Substitutions in a nanobody against a Sphingomonadales STAS domain protein

The target was a STAS domain-containing protein from Sphingomonadales.

Target sequence: MVVVFGESANIRAIEGIRTTLLEAFQLHDDLELDVSQVAEADLSFLQLIEAARKFAATEGKRIRLTAPATASLAALLDRAGILAGDPAGIDDFWLKGDVQ

Starting nanobody, numbered sequentially along the chain: QVQLQESGGGLVQAGGSLRLSCAASGNTSGINTMGWYRQAPGKEREFVAGIQRDGIAFYADSVKGRFTISRDNAKNTVYLQMNSLKPEDTAVYYCAVSSRRGLNEGDPDFYWGQGTQVTVSS

Computed backbone of the complex, before any changes:
């Protein structure tokens, strides 16, 4: 299943996004996230997506991006200290997207 | 309750395009998610696409990149633009709505449309 987010992915939108991902995982084991239109993101979005990655791993499910994080999201990831320089981990998820 | 009216189905050659529409009427204030399922002869209904009131859209892998869902909240209408149609897309397409952010038949306030036939000839 491909989930396409709108422009706003911040603390004000986060409960709606959380519910969306939880309901999607109830029906599908493999989610692709399209964040290409996200313009307003903050740390709450990054933390929610990381929690979704851990949940998926625990449940034997998959989550990935359709494309690498945009320049603005990559900058936010860097400022938040989320990128660890580990190509097999969270950096691959955000910076390589669909591993291709 | 909620009534759903689909339109735009028909016969088209492979590689062609169709645009489906579904208008909701009645007690529509609780609708959050609108979208489409389809059922081919002898198969179970399968999810196609859905879109939330705030514009978050979600698609089955089988239609990714070929189908685009959109909605007009003022008209309570959802659209499905279907491009690059294949014979495998032949099915009855059902509009569906839900009060939830998903589009699950078990949701409270979930409603089906009557369906519209789409036939893709080779």
């Amino acid at each position: 299943m491909v989930v396409v987010f709108g422009e706003s992915a911040n603390i004000r939108a986060i409960e709606g996004i959380r519910t969306t991902l939880l309901e999607a995982f109830q029906l599908h084991d493999d989610l692709e996230l399209d964040v290409s239109q996200v313009a307003e993101a903050d740390l709450s979005f990054l933390q929610l997506i990381e929690a979704a990655r851990k949940f998926a791993a625990t449940e034997g499910k998959r989550i990935r991006l359709t494309a690498p994080a945009t320049a603005s999201l990559a900058a936010l990831l860097d400022r938040a200290g989320i990128l660890a320089g580990d190509p097999a981990g969270i950096d691959d998820f955000w910076l390589k997207g669909d591993v291709q | 309750q909620v009534q759903l009216q689909e339109s735009g189905g028909g016969l088209v050659q492979a590689g062609g395009s169709l645009r489906l529409s579904c208008a909701a009427s009645g007690n529509t204030s609780g609708i959050n998610t609108m979208g489409w399922y389809r059922q081919a002869p002898g198969k179970e209904r399968e999810f196609v696409a859905g879109i939330q009131r705030d514009g978050i859209a979600f698609y089955a892998d089988s239609v990714k990149g070929r189908f685009t869902i959109s909605r007009d909240n003022a008209k309570n209408t959802v659209y499905l633009q279907m491009n690059s149609l294949k014979p495998e897309d032949t099915a009855v397409y059902y509009c569906a709505v839900s009060s939830r952010r998903g589009l699950n038949e078990g949701d409270p306030d979930f409603y089906w449309g009557q369906g519209t036939q789409v036939t893709v000839s080779s």

Every structure and every effect on binding was judged from a computer model of the interface, and none was measured.

1. The first step changed the binder's arginine 101 to glycine. This arginine, in the CDR3 loop, had lain against Gly16 and Thr19 on a target helix, hydrogen bonding to the Gly16 backbone and, through its own backbone, to Glu23. The variant was a poorer predicted binder, so the starting design remained the incumbent. The model could no longer place it reliably, perhaps because glycine left the helix uncovered and made the loop more flexible.

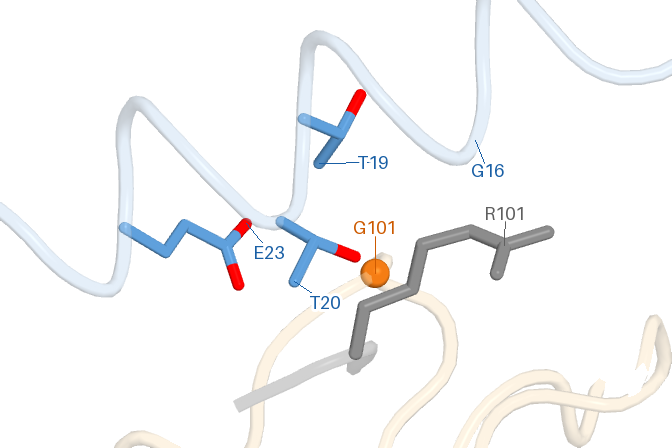
Arginine 101 (gray) to glycine (orange), with target residues Gly16, Thr19, Thr20 and Glu23 in blue. Throughout, dashed lines are the polar contacts of just the one model drawn; some don't hold up in repeat predictions, and the text doesn't count them.

2. In CDR2, the substitution of phenylalanine 58 to tyrosine altered a ring that had rested on Met1 and Val3 of the target's first strand. The modelled interaction got weaker, and phenylalanine stayed. No dependable binding position emerged. Tyrosine adds only a hydroxyl, which suggested that a polar group was unwelcome in this hydrophobic patch.

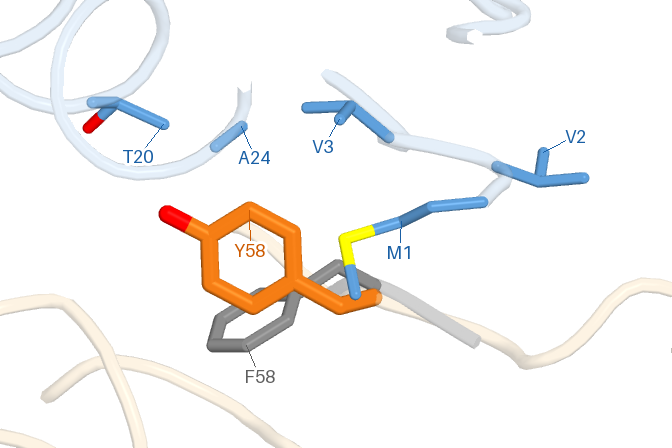
Phenylalanine 58 to tyrosine, near target Met1, Val3, Thr20 and Ala24.

3. Changing glutamine 52 to asparagine shortened a CDR2 side chain that had hydrogen bonded to the target's Thr20. By the model, this design was far more likely to bind, and it became the incumbent. Asn52 kept the bond, while the binder's Ile56 gained contact with target Ile17 and Thr20, and its Phe58 also reached Thr20. Framework Asp61 no longer sat close to the target's like-charged Glu32. The shorter amide probably let CDR2 settle nearer the helix.

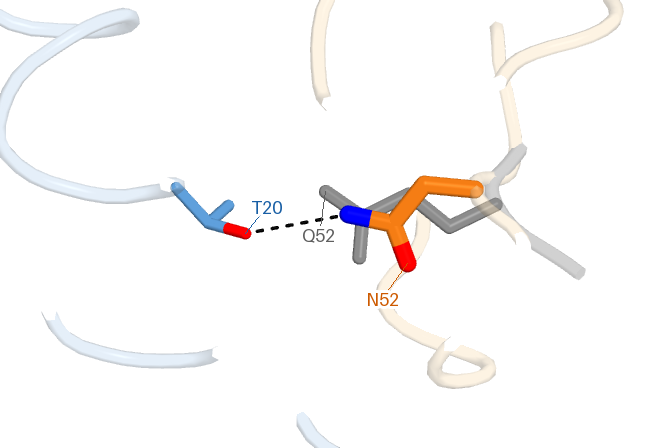
Glutamine 52 to asparagine, beside target Thr20.

4. The substitution of isoleucine 56 to threonine involved a CDR2 residue that had nestled against the target's Phe5, Ile17 and Thr20. Predicted binding became much weaker, and the incumbent stood. The model found no convincing arrangement for the complex. Threonine is branched like isoleucine but smaller and polar, so it likely could not fill this largely hydrophobic site.

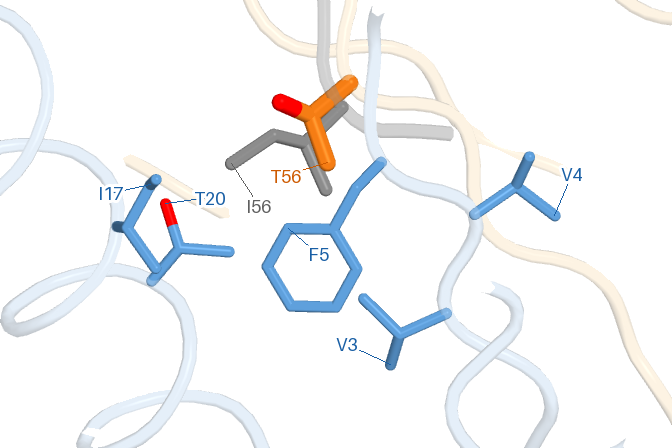
Isoleucine 56 to threonine, overlaid on the earlier design's pose, with target Phe5, Ile17 and Thr20.

5. In CDR3, asparagine 104 to isoleucine replaced a residue that had touched the target's Leu27. The result was a poorer predicted binder and was set aside. Ile104 met target Gln26 instead, and the binder's Thr33 and Phe47 picked up Glu23 and Leu27, respectively. Meanwhile, its Arg101 stopped packing against Gly16, and Gly102 lost a backbone hydrogen bond to Glu23. The nanobody seemed to have shifted into a less favorable fit along the helix.

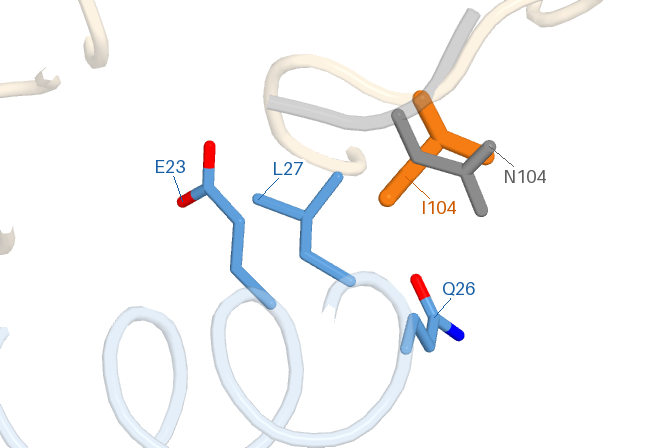
Asparagine 104 to isoleucine, with the old binder overlaid on the new pose near target Glu23, Gln26 and Leu27.

6. This step combined phenylalanine 58 to leucine with glycine 102 to leucine. The ring had contacted target Met1, Val3 and Thr20, while the CDR3 glycine had offered only its backbone bond to Glu23. The modelled interaction got stronger, and both substitutions were carried forward. Leu58 still covered Met1 and Val3. Leu102 kept the backbone bond and spread over Thr20, Glu23, Ala24 and Leu27, and the binder's Arg101 reached Thr20. Covering more of the helix was a plausible source of the gain, although neither substitution was tested alone.

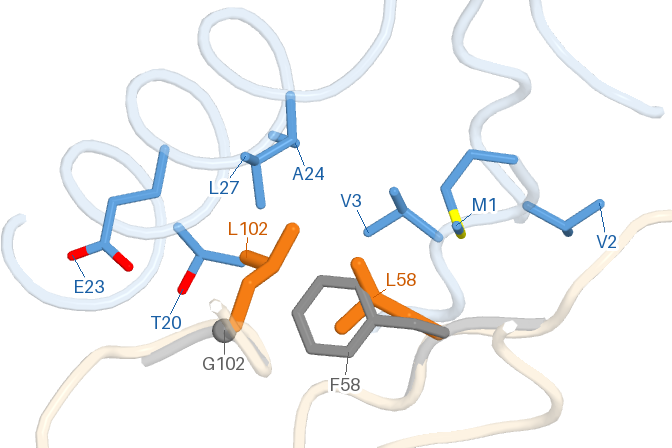
Phenylalanine 58 to leucine and glycine 102 to leucine, with target Met1, Val3, Thr20, Glu23, Ala24 and Leu27.

7. Next came aspartate 54 to threonine, at a CDR2 position that had leaned on the target's Gly16. The model rated the variant far less likely to bind, so aspartate was retained. Thr54 only grazed Gly16. That small difference hardly explained so large a loss, though aspartate, which often stabilizes turns, may have helped shape the loop.

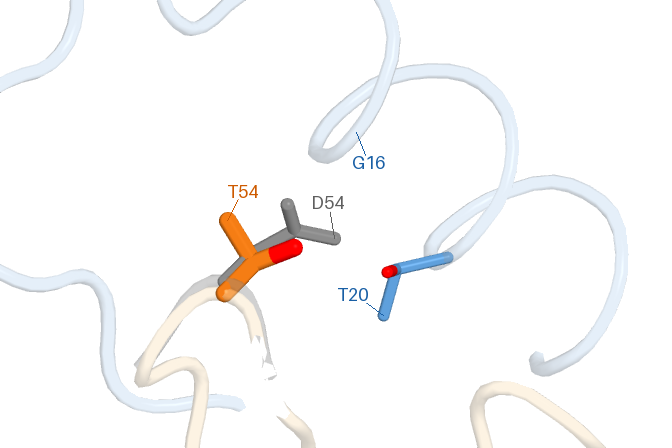
Aspartate 54 to threonine, near target Gly16 and Thr20.

8. The substitution of leucine 102 to valine trimmed the side chain that had covered target Thr20, Glu23, Ala24 and Leu27. This gave a better predicted binder, which took over as the incumbent. Val102 gave up Leu27 but kept the other contacts, including the backbone bond to Glu23, and the binder's Arg100 now lay against that glutamate. A compact, beta-branched residue may have fitted the helix more closely or steadied CDR3.

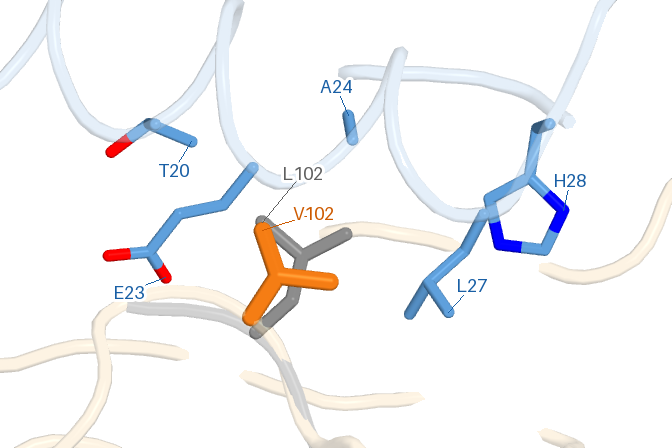
Leucine 102 to valine, with target Thr20, Glu23, Ala24 and Leu27.

9. Alanine 57 to methionine was paired with arginine 101 to leucine. Ala57, in CDR2, had bonded backbone to backbone with target Val4. Arg101 had lain across Gly16, Thr19 and Thr20, with a backbone bond to Glu23. Predicted binding was about the same, and neither substitution was kept. Both backbone bonds survived, Met57 added packing against Val4, and Leu101 touched Gly16 and Thr19 but not Thr20. Unless the effects cancelled, the positive charge at 101 seemed dispensable.

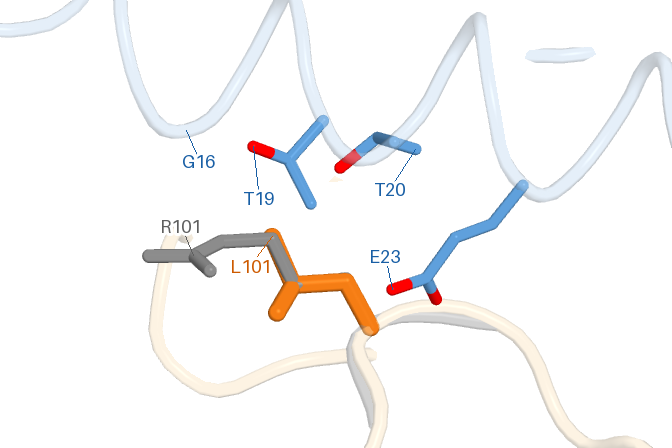
Arginine 101 to leucine, with target Gly16, Thr19, Thr20 and Glu23.

10. Tyrosine 59 to methionine replaced a CDR2 residue whose backbone had paired with target Val2 and whose side chain had rested on Val4. The variant was about as likely to bind, by the model, and the incumbent stayed. Met59 lost the Val4 contact but preserved the hydrogen bond, suggesting that the backbone mattered more here than the ring.

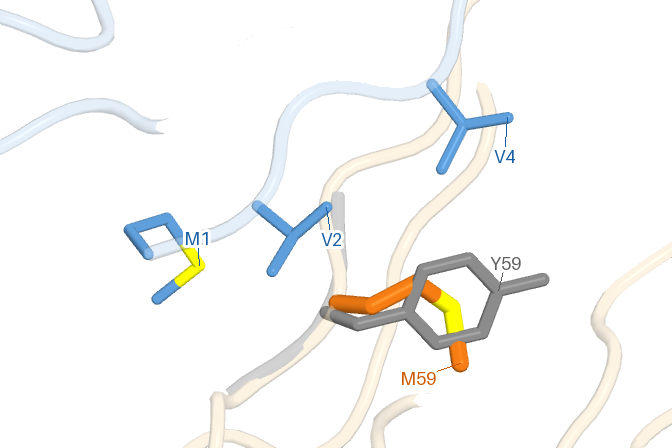
Tyrosine 59 to methionine, beside target Met1, Val2 and Val4.

11. In CDR3, arginine 100 to glycine removed a side chain that had packed against the target's Glu23 and formed a salt bridge with it. The modelled interaction hardly changed, and arginine remained. Gly100 made only glancing contact with Glu23. The salt bridge apparently contributed little, as often happens when water can solvate both charges.

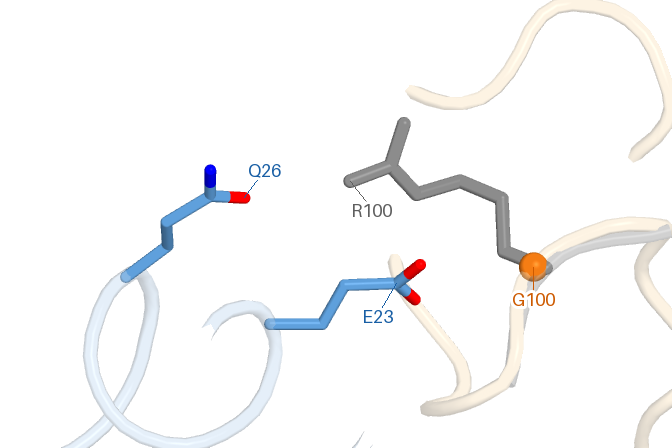
Arginine 100 to glycine, near target Glu23 and Gln26.

12. Arginine 100 to tyrosine came together with leucine 103 to arginine. Arg100 had paired with target Glu23, while Leu103, also in CDR3, had merely brushed Leu27. This was a much poorer predicted binder and was dropped. Tyr100 touched Thr19 and hydrogen bonded to Glu23, but Arg103 found no lasting partner. The binder's Thr33, Phe47 and Leu58 gained helix contacts, while its Arg101 lost Gly16, Thr19 and Thr20. CDR3 had probably been displaced, though either substitution could have been responsible.

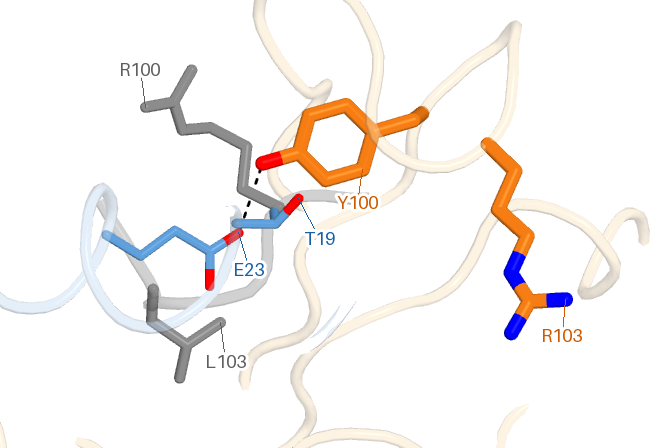
Arginine 100 to tyrosine and leucine 103 to arginine, with the old binder overlaid on the new pose near target Thr19 and Glu23.

13. This step joined alanine 57 to methionine with valine 102 to asparagine. The alanine had paired with the backbone of target Val4, and the valine had sat on Thr20, Glu23 and Ala24. Predicted binding stayed roughly level, leaving the incumbent in place. Met57 again packed against Val4. Asn102 kept the backbone bond to Glu23, added hydrogen bonds to Glu23 and the Thr20 backbone, and touched Ala24 and Leu27. The binder's Asp54 met Gly16, while its Arg100 stopped packing against Glu23. Polar bonds may have made up for valine's hydrophobic fit.

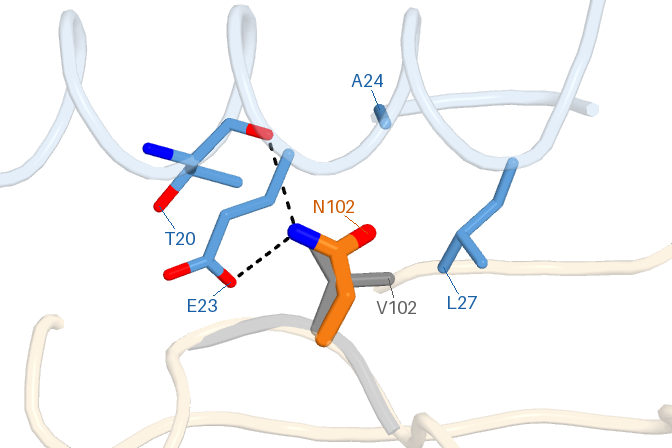
Valine 102 to asparagine, with target Thr20, Glu23, Ala24 and Leu27.

14. Glycine 55 to threonine added a side chain where CDR2 had only skimmed the target's Val4 and Gly6. The model saw little difference in the likelihood of binding, and glycine was kept. Thr55 lightly touched Val4, Phe5 and Gly6, and its neighbor Asp54 came against target Gly16. There appeared to be room for threonine but little for it to grip.

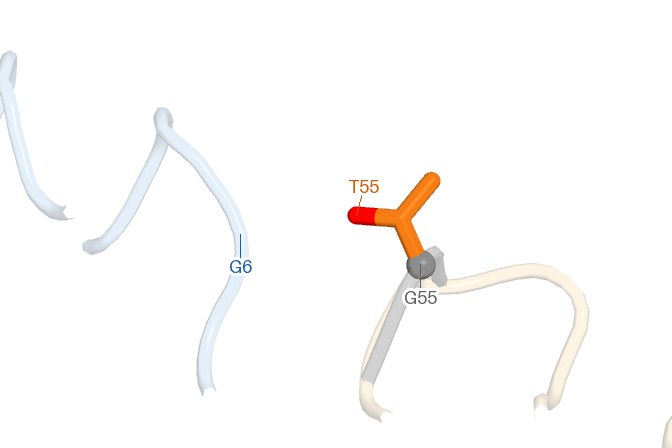
Glycine 55 to threonine, beside target Gly6.

15. The substitution of asparagine 52 to tryptophan exchanged the amide that had bonded to target Thr20 for an aromatic side chain. The modelled interaction got far weaker, and the incumbent held. Trp52 lay against Thr20 without the hydrogen bond. The binder's Ile56 and Val102 both lost Thr20, and its Arg100 stopped packing against Glu23, although Arg101 gained bonds to Gly16 and Thr20. The bulky ring likely crowded its neighbors off the helix.

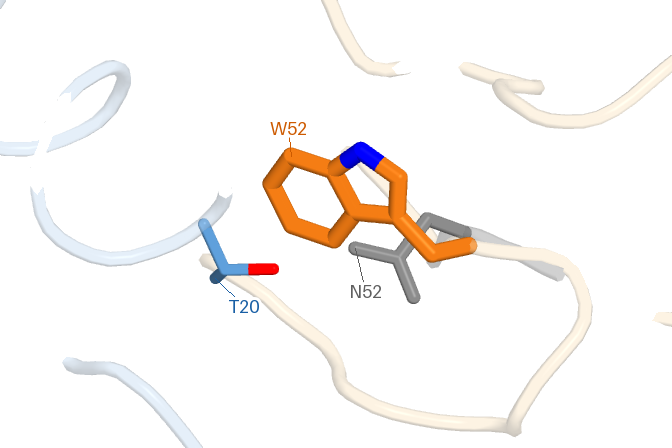
Asparagine 52 to tryptophan, beside target Thr20.

16. Arginine 101 to threonine shortened the CDR3 residue that had spanned target Gly16, Thr19 and Thr20. The variant was a comparable predicted binder and was not adopted. Thr101 touched Thr19, Thr20 and Glu23, bonding to the glutamate through both backbone and side chain. The adjacent Val102 lost its Thr20 contact and its backbone bond to Glu23, so gains and losses may have balanced.

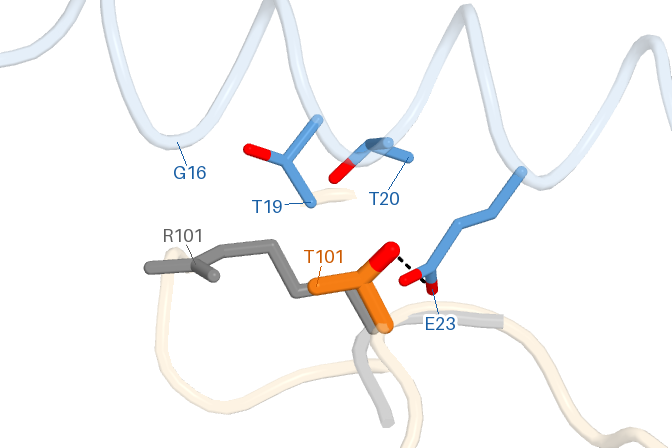
Arginine 101 to threonine, with target Gly16, Thr19, Thr20 and Glu23.

17. Asparagine 52 to phenylalanine was combined with leucine 103 to aspartate. The asparagine had hydrogen bonded to target Thr20, and the leucine had scarcely reached Leu27. By the model, binding became much less likely, and both substitutions were discarded. Phe52 touched Thr20 without bonding to it, and Asp103 had no consistent target contact. The binder's Arg100 lost its packing against Glu23, and its Arg101 lost Gly16 and the backbone bond to Glu23. Bulk at 52 was a reasonable suspect given the tryptophan result, but a charge at 103 could also have contributed.

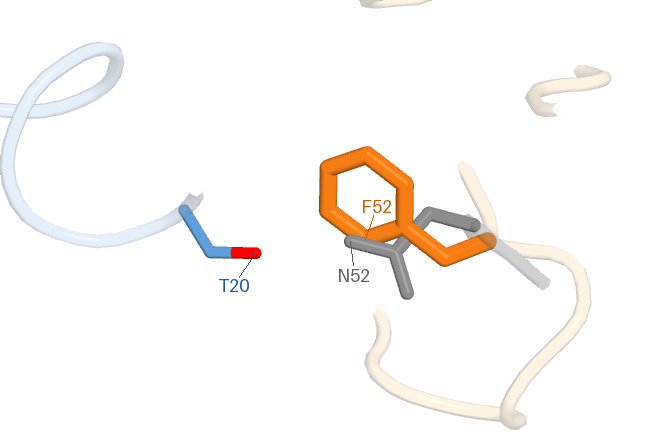
Asparagine 52 to phenylalanine, beside target Thr20.

18. Tyrosine 59 to valine accompanied arginine 101 to tyrosine. Tyr59 had paired with target Val2 and touched Val4, while Arg101 had covered Gly16, Thr19 and Thr20. The modelled interaction was essentially unchanged, and the incumbent remained. Val59 kept the backbone pairing but lost Val4. Tyr101 preserved the arginine's contacts and also packed against Glu23. Both positions seemed tolerant of different side chains while their backbone bonds held.

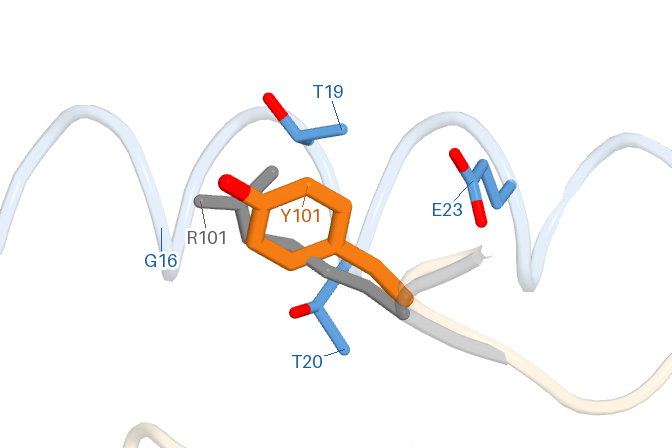
Arginine 101 to tyrosine, with target Gly16, Thr19, Thr20 and Glu23.

The best design overall came from step 8 and carried glutamine 52 to asparagine, phenylalanine 58 to leucine and glycine 102 to valine. It was a far better predicted binder than the starting nanobody, and its interface was modelled with confidence.

Final sequence: QVQLQESGGGLVQAGGSLRLSCAASGNTSGINTMGWYRQAPGKEREFVAGINRDGIALYADSVKGRFTISRDNAKNTVYLQMNSLKPEDTAVYYCAVSSRRVLNEGDPDFYWGQGTQVTVSS

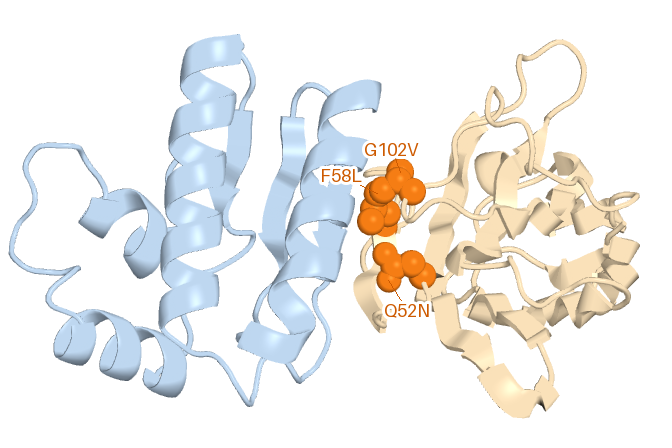
The whole final complex, with the target pale blue, the binder pale orange and the side chains that differ from the start as orange spheres.

The predictions favored a binder that gripped both the target's first strand and the helix around Thr20. Along the strand, binder positions 57 and 59 paired with Val4 and Val2 through their backbones and accepted other side chains. Hydrophobic residues were favored beside them: isoleucine at 56 against Phe5, Ile17 and Thr20, and leucine or phenylalanine at 58 against Met1 and Val3. Framework Phe47, Asp61 and Lys64 supported the start of that strand.

On the helix, the predictions favored a short amide at binder position 52 to bond with Thr20, aspartate over threonine at 54, and a compact valine at 102 against Thr20, Glu23 and Ala24. Position 101 appeared to need a side chain but no particular charge, and the salt bridge from 100 was optional. The model disfavored glycine at 101, the hydroxyl-bearing replacements at 56 and 58, aromatic bulk at 52 and isoleucine in place of Asn104. Charged residues at 103 also warranted caution, although they were only tried alongside other substitutions.